Biochemist: The target is arsenate reductase from Gemmatimonadota: MADGAGEGVEVYWLPHCSTCVKAVAYLREKGVPIRGLRDLKAQPLSGDEVRDLANRVGGAEKLFSRRAMKYRKRGLHEQDLSEDDLRRLMAEEYTFVTRPVIVRGERATAGFSAKRIDELVR

The starting minibinder is: QFIFDAHLIAFKDFLKKNPKKSKEFVKDFKLEFDFIEKEEGEKPSADEAKEIVFETFNDVFEDDNEDMLEVLMGIDEEDLKNFMLELMKKQ

Modelled complex:
Amino acid sequence: MADGAGEGVEVYWLPHCSTCVKAVAYLREKGVPIRGLRDLKAQPLSGDEVRDLANRVGGAEKLFSRRAMKYRKRGLHEQDLSEDDLRRLMAEEYTFVTRPVIVRGERATAGFSAKRIDELVR
Amino acid sequence: QFIFDAHLIAFKDFLKKNPKKSKEFVKDFKLEFDFIEKEEGEKPSADEAKEIVFETFNDVFEDDNEDMLEVLMGIDEEDLKNFMLELMKKQ
């Protein structure tokens, strides 16, 4: 019983996000247990959680969504943003986090890619 | 055949009852929709348009709109996209 949690994933999502819904459906089709679904709007990431997720996906730039409306609305697309800047922005505003984030242990993938999900849950 | 989508009708009624915020919502939607079209070289898909609706709606109408967010989830994506395109033309 003690080690059953090692096979499942945690998913960080928004329920209305069609890409997130597709990713959850894909995980269920493959029989991958989902141990948690975290609504990024209802329970935003702390600075520590952003840092942890960024490390697991391989960098803040891989976690940060340049498709977020506020990225353009605030003129950020015209600025030279450091990794520290990206982490700070994601901790302040949930829409900057790429959706979904799927975490298994020390690794994670951001966005929907069947290949990356397959690699994660292998 | 004339098809009524109860969810879309409810959304239209909500917007009519909230004219100032609805104008802001449509403006924000249009800015984002046009930006993505420029960046991608083609109009956002129905999936992308729905995500823009959710982002702009949440930003303008805040969290006390949970009932309408559920209504929006029930609207056919192509119908929602077409409706928003009509609203953009009137702005």
């Amino acid at each position: 019983m003690a080690d059953g949690a090692g096979e499942g994933v945690e998913v960080y999502w928004l329920p209305h996000c069609s890409t997130c819904v597709k990713a959850v459906a894909y995980l269920r089709e493959k029989g991958v247990p989902i141990r948690g679904l975290r609504d990024l709007k209802a329970q935003p990431l702390s600075g520590d959680e952003v840092r942890d997720l960024a490390n697991r996906v391989g960098g803040a730039e891989k976690l940060f969504s340049r498709r977020a409306m506020k990225y353009r609305k605030r003129g950020l697309h015209e600025q030279d943003l450091s990794e520290d800047d990206l982490r700070r922005l994601m901790a302040e505003e949930y829409t900057f986090v790429t959706r979904p984030v799927i975490v298994r242990g020390e690794r994670a993938t951001a966005g929907f890619s069947a290949k990356r999900i397959d690699e994660l849950v292998r | 055949q004339f098809i009524f989508d109860a969810h879309l009708i409810a959304f239209k009624d909500f917007l009519k009852k909230n004219p100032k915020k609805s104008k802001e919502f449509v403006k924000d939607f249009k800015l984002e929709f046009d930006f993505i079209e420029k960046e991608e070289g083609e109009k956002p898909s129905a999936d992308e348009a729905k995500e823009i609706v959710f982002e702009t709606f949440n930003d303008v109408f805040e969290d006390d709109n949970e009932d309408m967010l559920e209504v929006l989830m029930g609207i056919d994506e192509e119908d929602l996209k077409n409706f928003m395109l009509e609203l953009m033309k009137k702005q």

Structural biologist: Every structure and binding outcome here comes from prediction, not measurement.

Biochemist: The first trial changes binder asparagine 58 to glutamate. Is complex formation favoured or disfavoured?

Structural biologist: Strongly favoured in the prediction, making this the current lead. The starting design has no reliable placement on the target. Glu58, in helix 3, now forms a salt bridge with target Lys41 and a hydrogen bond to target Tyr94, so the added charge may help anchor it.

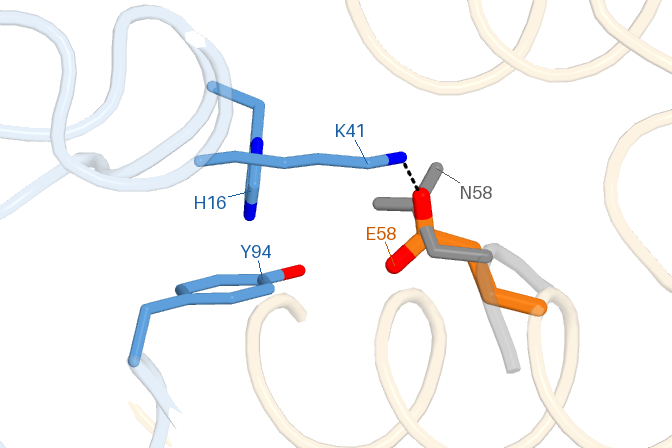
Asparagine 58 to glutamate, with the old side chain gray, the new one orange, and target His16, Lys41 and Tyr94 blue. Throughout, dashed lines are the polar contacts of just the one model drawn; the text follows the consensus of the predictions, so the two can differ.

Biochemist: What affinity change is expected from glutamate 51 to aspartate?

Structural biologist: A large predicted decrease, so the edit is dropped. Binder Glu51, in helix 3, touches target Cys17 and pairs with target Arg99. The variant cannot be placed reliably; in this design, a shorter acid may miss those partners.

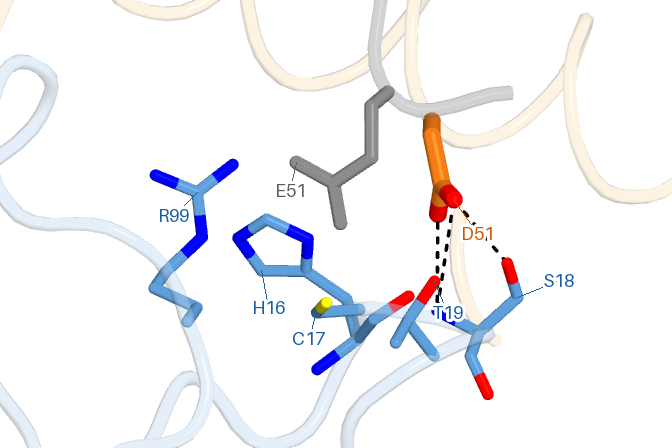
Glutamate 51 to aspartate, with target Cys17, Ser18, Thr19 and Arg99.

Biochemist: What does isoleucine 36 to tryptophan do to binding?

Structural biologist: Predicted binding weakens, and isoleucine stays. Both side chains rest against target Arg67 from helix 2, but binder Glu51 loses its salt bridge to target Arg99, and binder Glu55 leaves target Thr95. The bulkier ring may shift the interface.

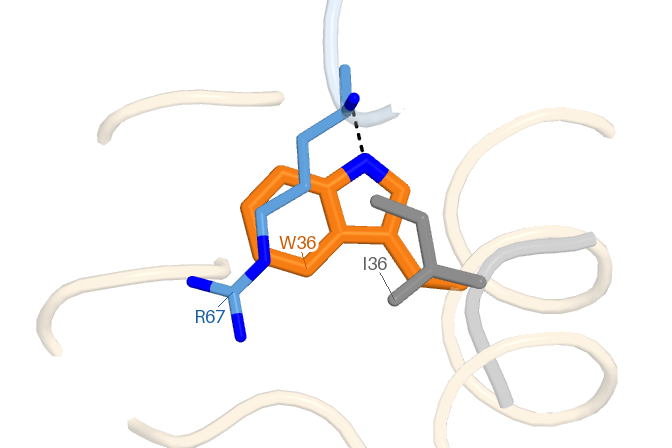
Isoleucine 36 to tryptophan, with target Arg67.

Biochemist: True or false: glutamate 55 to lysine would outperform the current lead.

Structural biologist: False, it is predicted to fall far behind. Binder Glu55, in helix 3, hydrogen-bonds to the backbone of target Met69 and lies against target Met69 and Thr95. Lysine cannot accept a hydrogen bond and brings positive charge to a basic surface, which may explain why no convincing complex emerges.

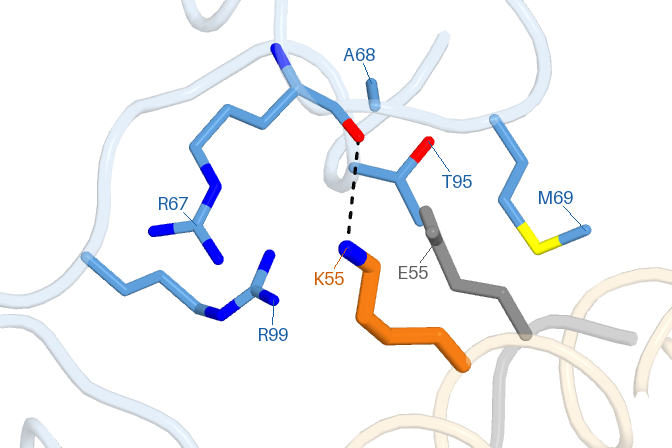
Glutamate 55 to lysine, with target Met69, Thr95 and Arg99.

Biochemist: Which binds more strongly, glutamate 32 to methionine or the current lead?

Structural biologist: The lead, by a wide predicted margin. Binder Glu32, in helix 2, touches target Met69 and pairs with target Arg72. Methionine could supply packing but no charge, a possible reason the variant's placement becomes uncertain.

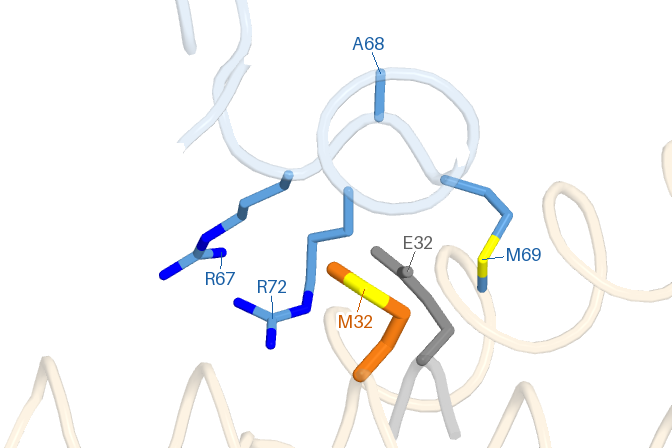
Glutamate 32 to methionine, with target Met69 and Arg72.

Biochemist: Evaluate the effect of glutamate 77 to methionine on affinity.

Structural biologist: Computed affinity drops sharply, so glutamate stays. From helix 5, it hydrogen-bonds to target Ser18 and forms a salt bridge with target Lys22. Methionine presumably replaces neither interaction, and the binder finds no clear position.

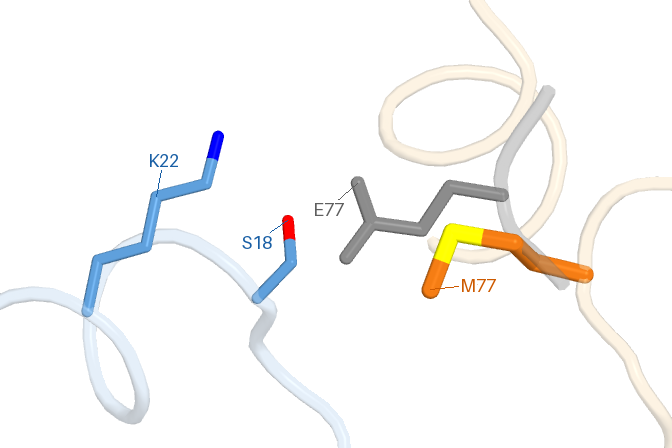
Glutamate 77 to methionine, with target Ser18 and Lys22.

Biochemist: Does aspartate 47 to asparagine favour or disfavour the complex?

Structural biologist: It strongly disfavours the modelled complex and is discarded. Binder Asp47, in helix 3, sits against target Ser18 and pairs with target Lys22. Asparagine is similar in size yet gives no dependable arrangement, suggesting that the charge matters.

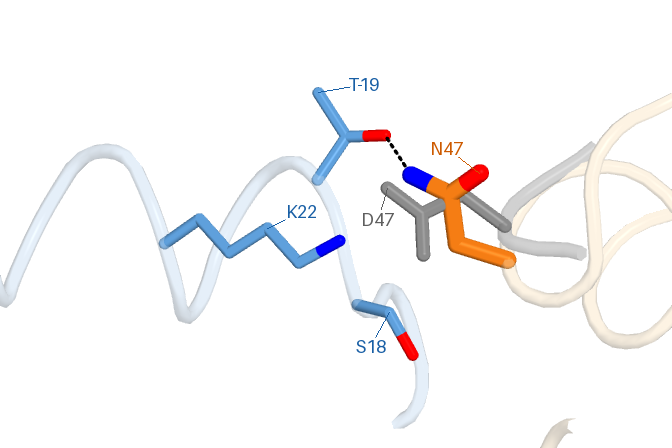
Aspartate 47 to asparagine, with target Ser18, Thr19 and Lys22.

Biochemist: What affinity change is expected from leucine 31 to alanine with phenylalanine 35 to leucine?

Structural biologist: A large predicted decrease; neither is kept. In helix 2, binder Leu31 grazes target Arg72, while binder Phe35 lies against target Arg72 and His77. Smaller side chains may offer too little packing to settle the binder, though their separate effects are unknown.

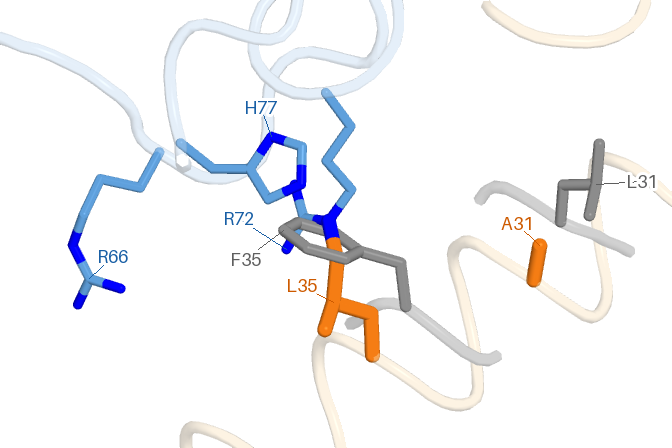
Leucine 31 to alanine and phenylalanine 35 to leucine, with target Arg72 and His77.

Biochemist: What follows from combining aspartate 47 to glutamate, glutamate 55 to aspartate and aspartate 59 to glutamate?

Structural biologist: Much weaker predicted binding, so the lead stands. Along binder helix 3, Asp47 pairs with target Lys22, Glu55 bonds to the backbone of target Met69, and Asp59 pairs with target Lys73. Every charge is preserved, yet the placement becomes unreliable, so length probably matters somewhere among them.

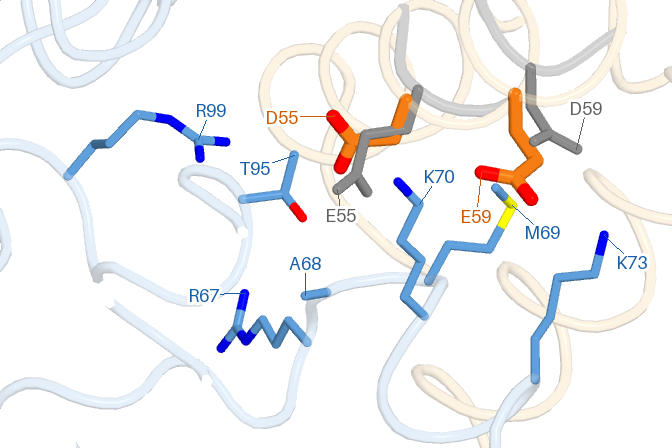
Glutamate 55 to aspartate and aspartate 59 to glutamate, with target Met69, Lys73 and Thr95.

Biochemist: True or false: phenylalanine 35 to histidine with glutamate 40 to alanine would beat the current lead.

Structural biologist: False, the pair is predicted to do far worse. These helix 2 edits put a more polar ring where phenylalanine meets target Arg72 and His77, and remove the acid paired with target Arg67. Either could explain the lack of a well-defined complex.

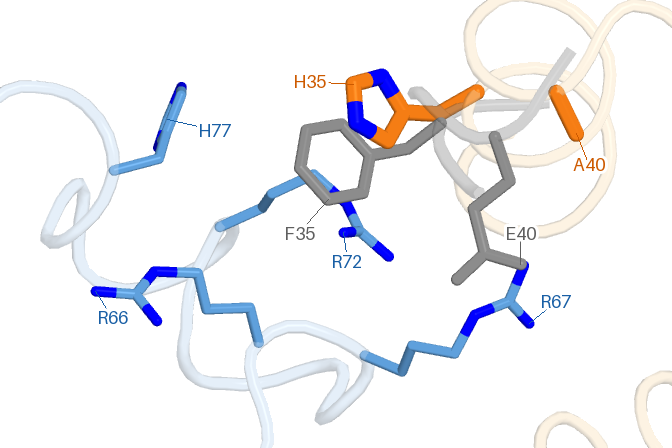
Phenylalanine 35 to histidine and glutamate 40 to alanine, with target Arg67, Arg72 and His77.

Biochemist: Rank aspartate 28 to glutamate against the current lead.

Structural biologist: The variant is predicted to bind more strongly and takes over. This helix 2 acid switches its salt bridge from target Lys73 to Arg72, perhaps helped by its longer reach. The gain comes although binder Thr56 eases away from target Met69 and binder Glu58 loses its hydrogen bond to target Tyr94.

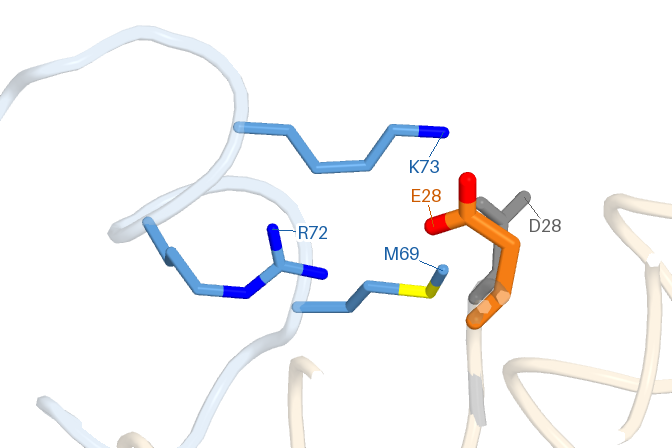
Aspartate 28 to glutamate, with target Met69, Arg72 and Lys73.

Biochemist: How does threonine 56 to isoleucine affect affinity?

Structural biologist: There is no discernible predicted effect, so threonine stays. In helix 3, isoleucine turns a glancing touch on target Met69 into fuller packing. Binder Glu55 also meets target Ala68, and binder Glu58 regains target Tyr94, but the added contacts bring no evident benefit.

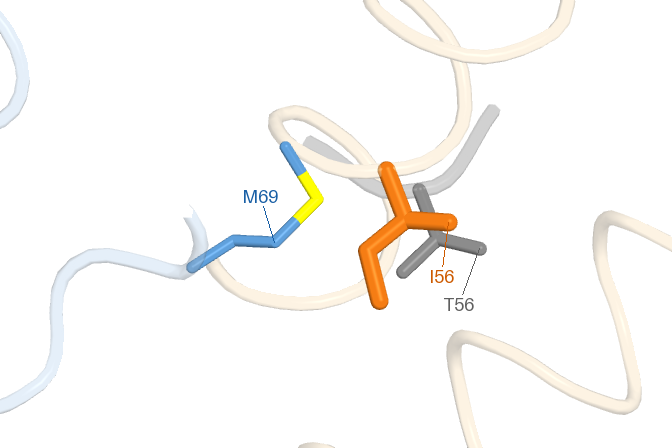
Threonine 56 to isoleucine, with target Met69.

Biochemist: Is the complex favoured or disfavoured by glutamate 51 to histidine with glutamate 55 to tryptophan?

Structural biologist: Heavily disfavoured in the prediction; both are dropped. Binder Glu51 touches target Cys17, and binder Glu55 bonds to the backbone of target Met69. With rings replacing these acids, no credible placement remains, perhaps through crowding or lost charge.

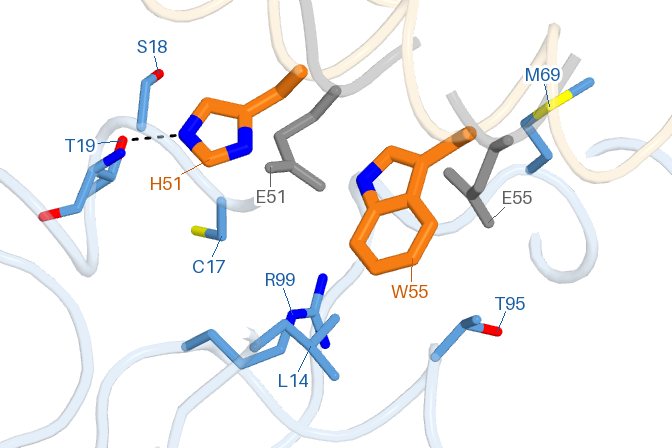
Glutamate 51 to histidine and glutamate 55 to tryptophan, with target Cys17, Met69 and Thr95.

Biochemist: What affinity change is expected from glutamate 32 to asparagine, phenylalanine 54 to valine and aspartate 59 to tyrosine together?

Structural biologist: A predicted increase, and all are carried forward. Binder Asn32 hydrogen-bonds to target Arg72 in place of the salt bridge. In helix 3, binder Val54 only brushes target His16, where phenylalanine made fuller contact, and binder Tyr59 trades a salt bridge with target Lys73 for packing while still touching target Met69. Elsewhere, binder Glu51 gains a hydrogen bond to the backbone of target Thr19, and binder Glu66 gains one to target His16. No single edit can take the credit.

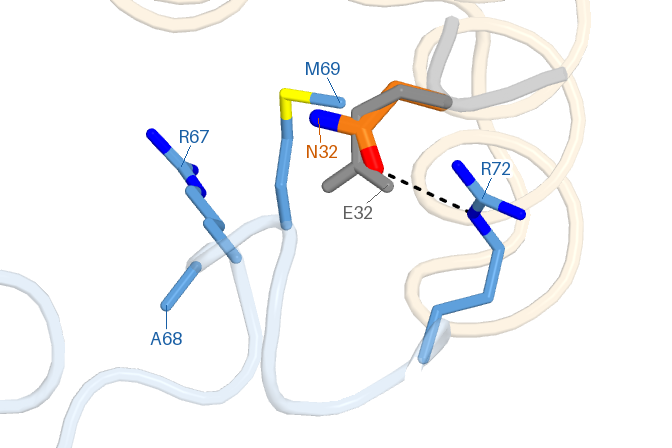
Glutamate 32 to asparagine, with target Met69 and Arg72.

Biochemist: What consequence does lysine 50 to arginine have?

Structural biologist: Predicted binding is essentially unchanged, and lysine stays. In helix 3, arginine hydrogen-bonds to target Ser18 where lysine simply rests against it. Either long, basic side chain seems acceptable.

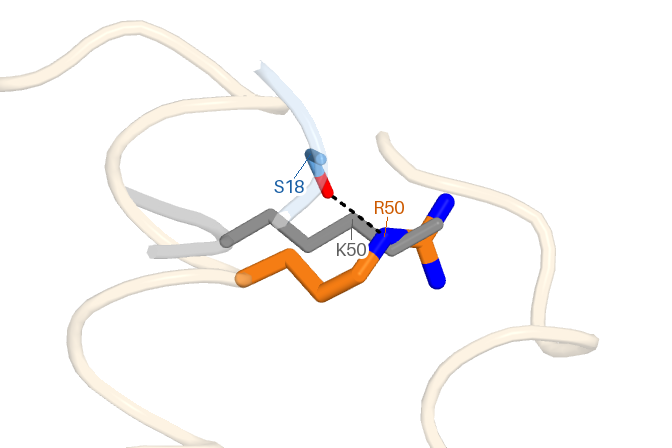
Lysine 50 to arginine, with target Ser18.

Biochemist: True or false: glutamate 51 to aspartate with glutamate 66 to histidine would outperform the current lead.

Structural biologist: True, by prediction, and it becomes the current lead. Binder Asp51 keeps the bond to the backbone of target Thr19, adds bonds to that residue's side chain and the backbone of target Ser18, and nestles against target Cys17. Binder His66, in helix 4, only skims target His16, losing the hydrogen bond, while binder Asp47 and Glu77 gain bonds to target Ser18. Aspartate 51 fares badly in the second trial, so its value apparently depends on histidine 66 or the intervening edits.

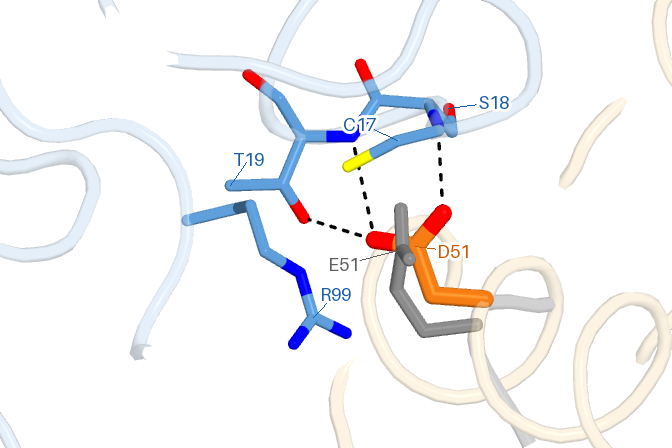
Glutamate 51 to aspartate, with target Cys17, Ser18, Thr19 and Arg99.

Biochemist: Rank threonine 56 to tryptophan with tyrosine 59 to glutamine against the current lead.

Structural biologist: The lead is predicted to bind more strongly and stays. Both new residues touch target Met69, but binder Gln59 lacks tyrosine's contact with target Lys73. Binder Glu55 also loses its packing against target Met69, while gaining a salt bridge with target Arg99. Either the added bulk or the lost ring could be responsible.

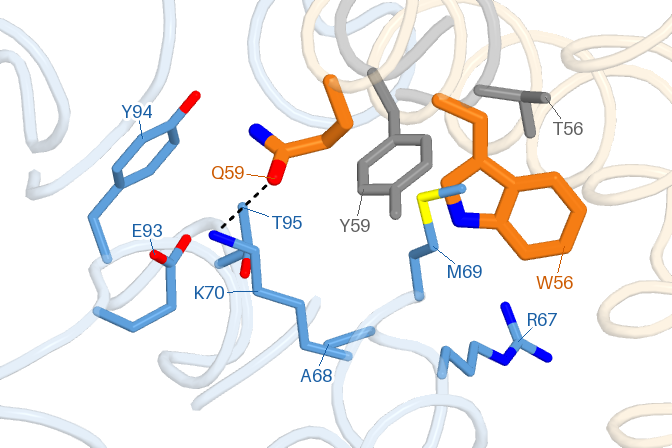
Threonine 56 to tryptophan and tyrosine 59 to glutamine, with target Met69, Lys70 and Thr95.

Biochemist: Evaluate tyrosine 59 to phenylalanine.

Structural biologist: Computed affinity is about the same, so tyrosine remains. Phenylalanine still lies against target Met69 and Lys73 and also reaches target Lys70, suggesting that the hydroxyl is dispensable.

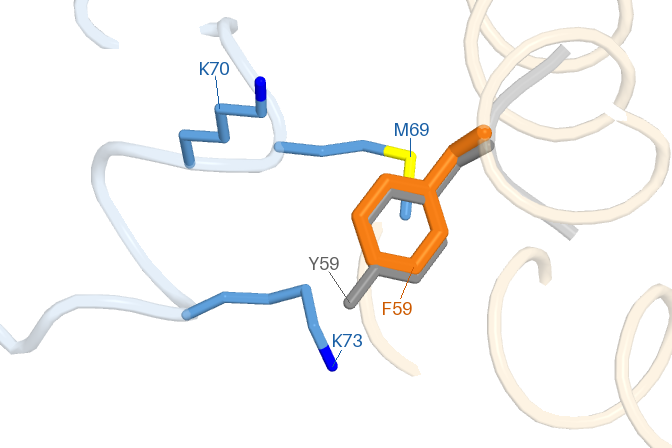
Tyrosine 59 to phenylalanine, with target Met69, Lys70 and Lys73.

Biochemist: Does threonine 56 to valine favour or disfavour the complex?

Structural biologist: Neither, in the prediction, and threonine stays. These similarly shaped side chains both rest against target Met69, so this contact probably needs no hydroxyl.

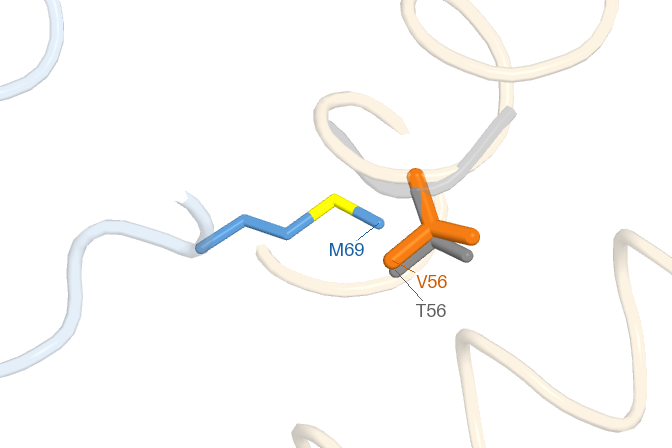
Threonine 56 to valine, with target Met69.

Biochemist: Which design is best overall?

Structural biologist: The lead from the sixteenth trial, predicted to bind far better than the start. It carries the new residues Glu28, Asn32, Asp51, Val54, Glu58, Tyr59 and His66: QFIFDAHLIAFKDFLKKNPKKSKEFVKEFKLNFDFIEKEEGEKPSADEAKDIVVETFEYVFEDDNHDMLEVLMGIDEEDLKNFMLELMKKQ

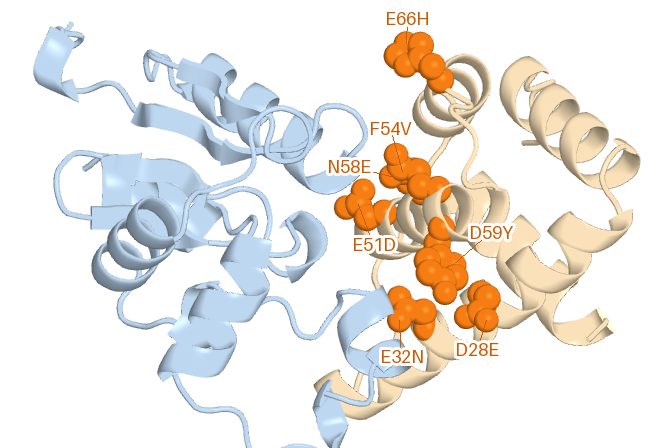
The final complex, with the target pale blue, the binder pale orange, and side chains that differ from the start as orange spheres.

Biochemist: What does this target want from a binder?

Structural biologist: The predictions favour acids facing its basic residues, mainly from binder helices 2 and 3. Single edits support binder Glu58 at target Lys41, binder Glu28 at target Arg72 and Lys73, binder Asp47 and Glu77 around target Ser18 and Lys22, and binder Glu55 at the backbone of target Met69. Position 51 suits an acid beside target Cys17, Ser18 and Thr19, with the preferred length depending on the surrounding design.

Combined edits suggest, less firmly, keeping binder Phe35 against target Arg72 and His77, binder Glu40 at target Arg67, and tyrosine or phenylalanine at 59 against target Met69 and Lys73. Position 32 appears to need a polar partner for target Arg72, while 56 accepts threonine, valine or isoleucine.

The predictions disfavour lysine at 55, methionine at 32 or 77, asparagine at 47 and tryptophan at 36. Preserving charge does not make an edit safe, and extra contacts do not guarantee stronger predicted binding.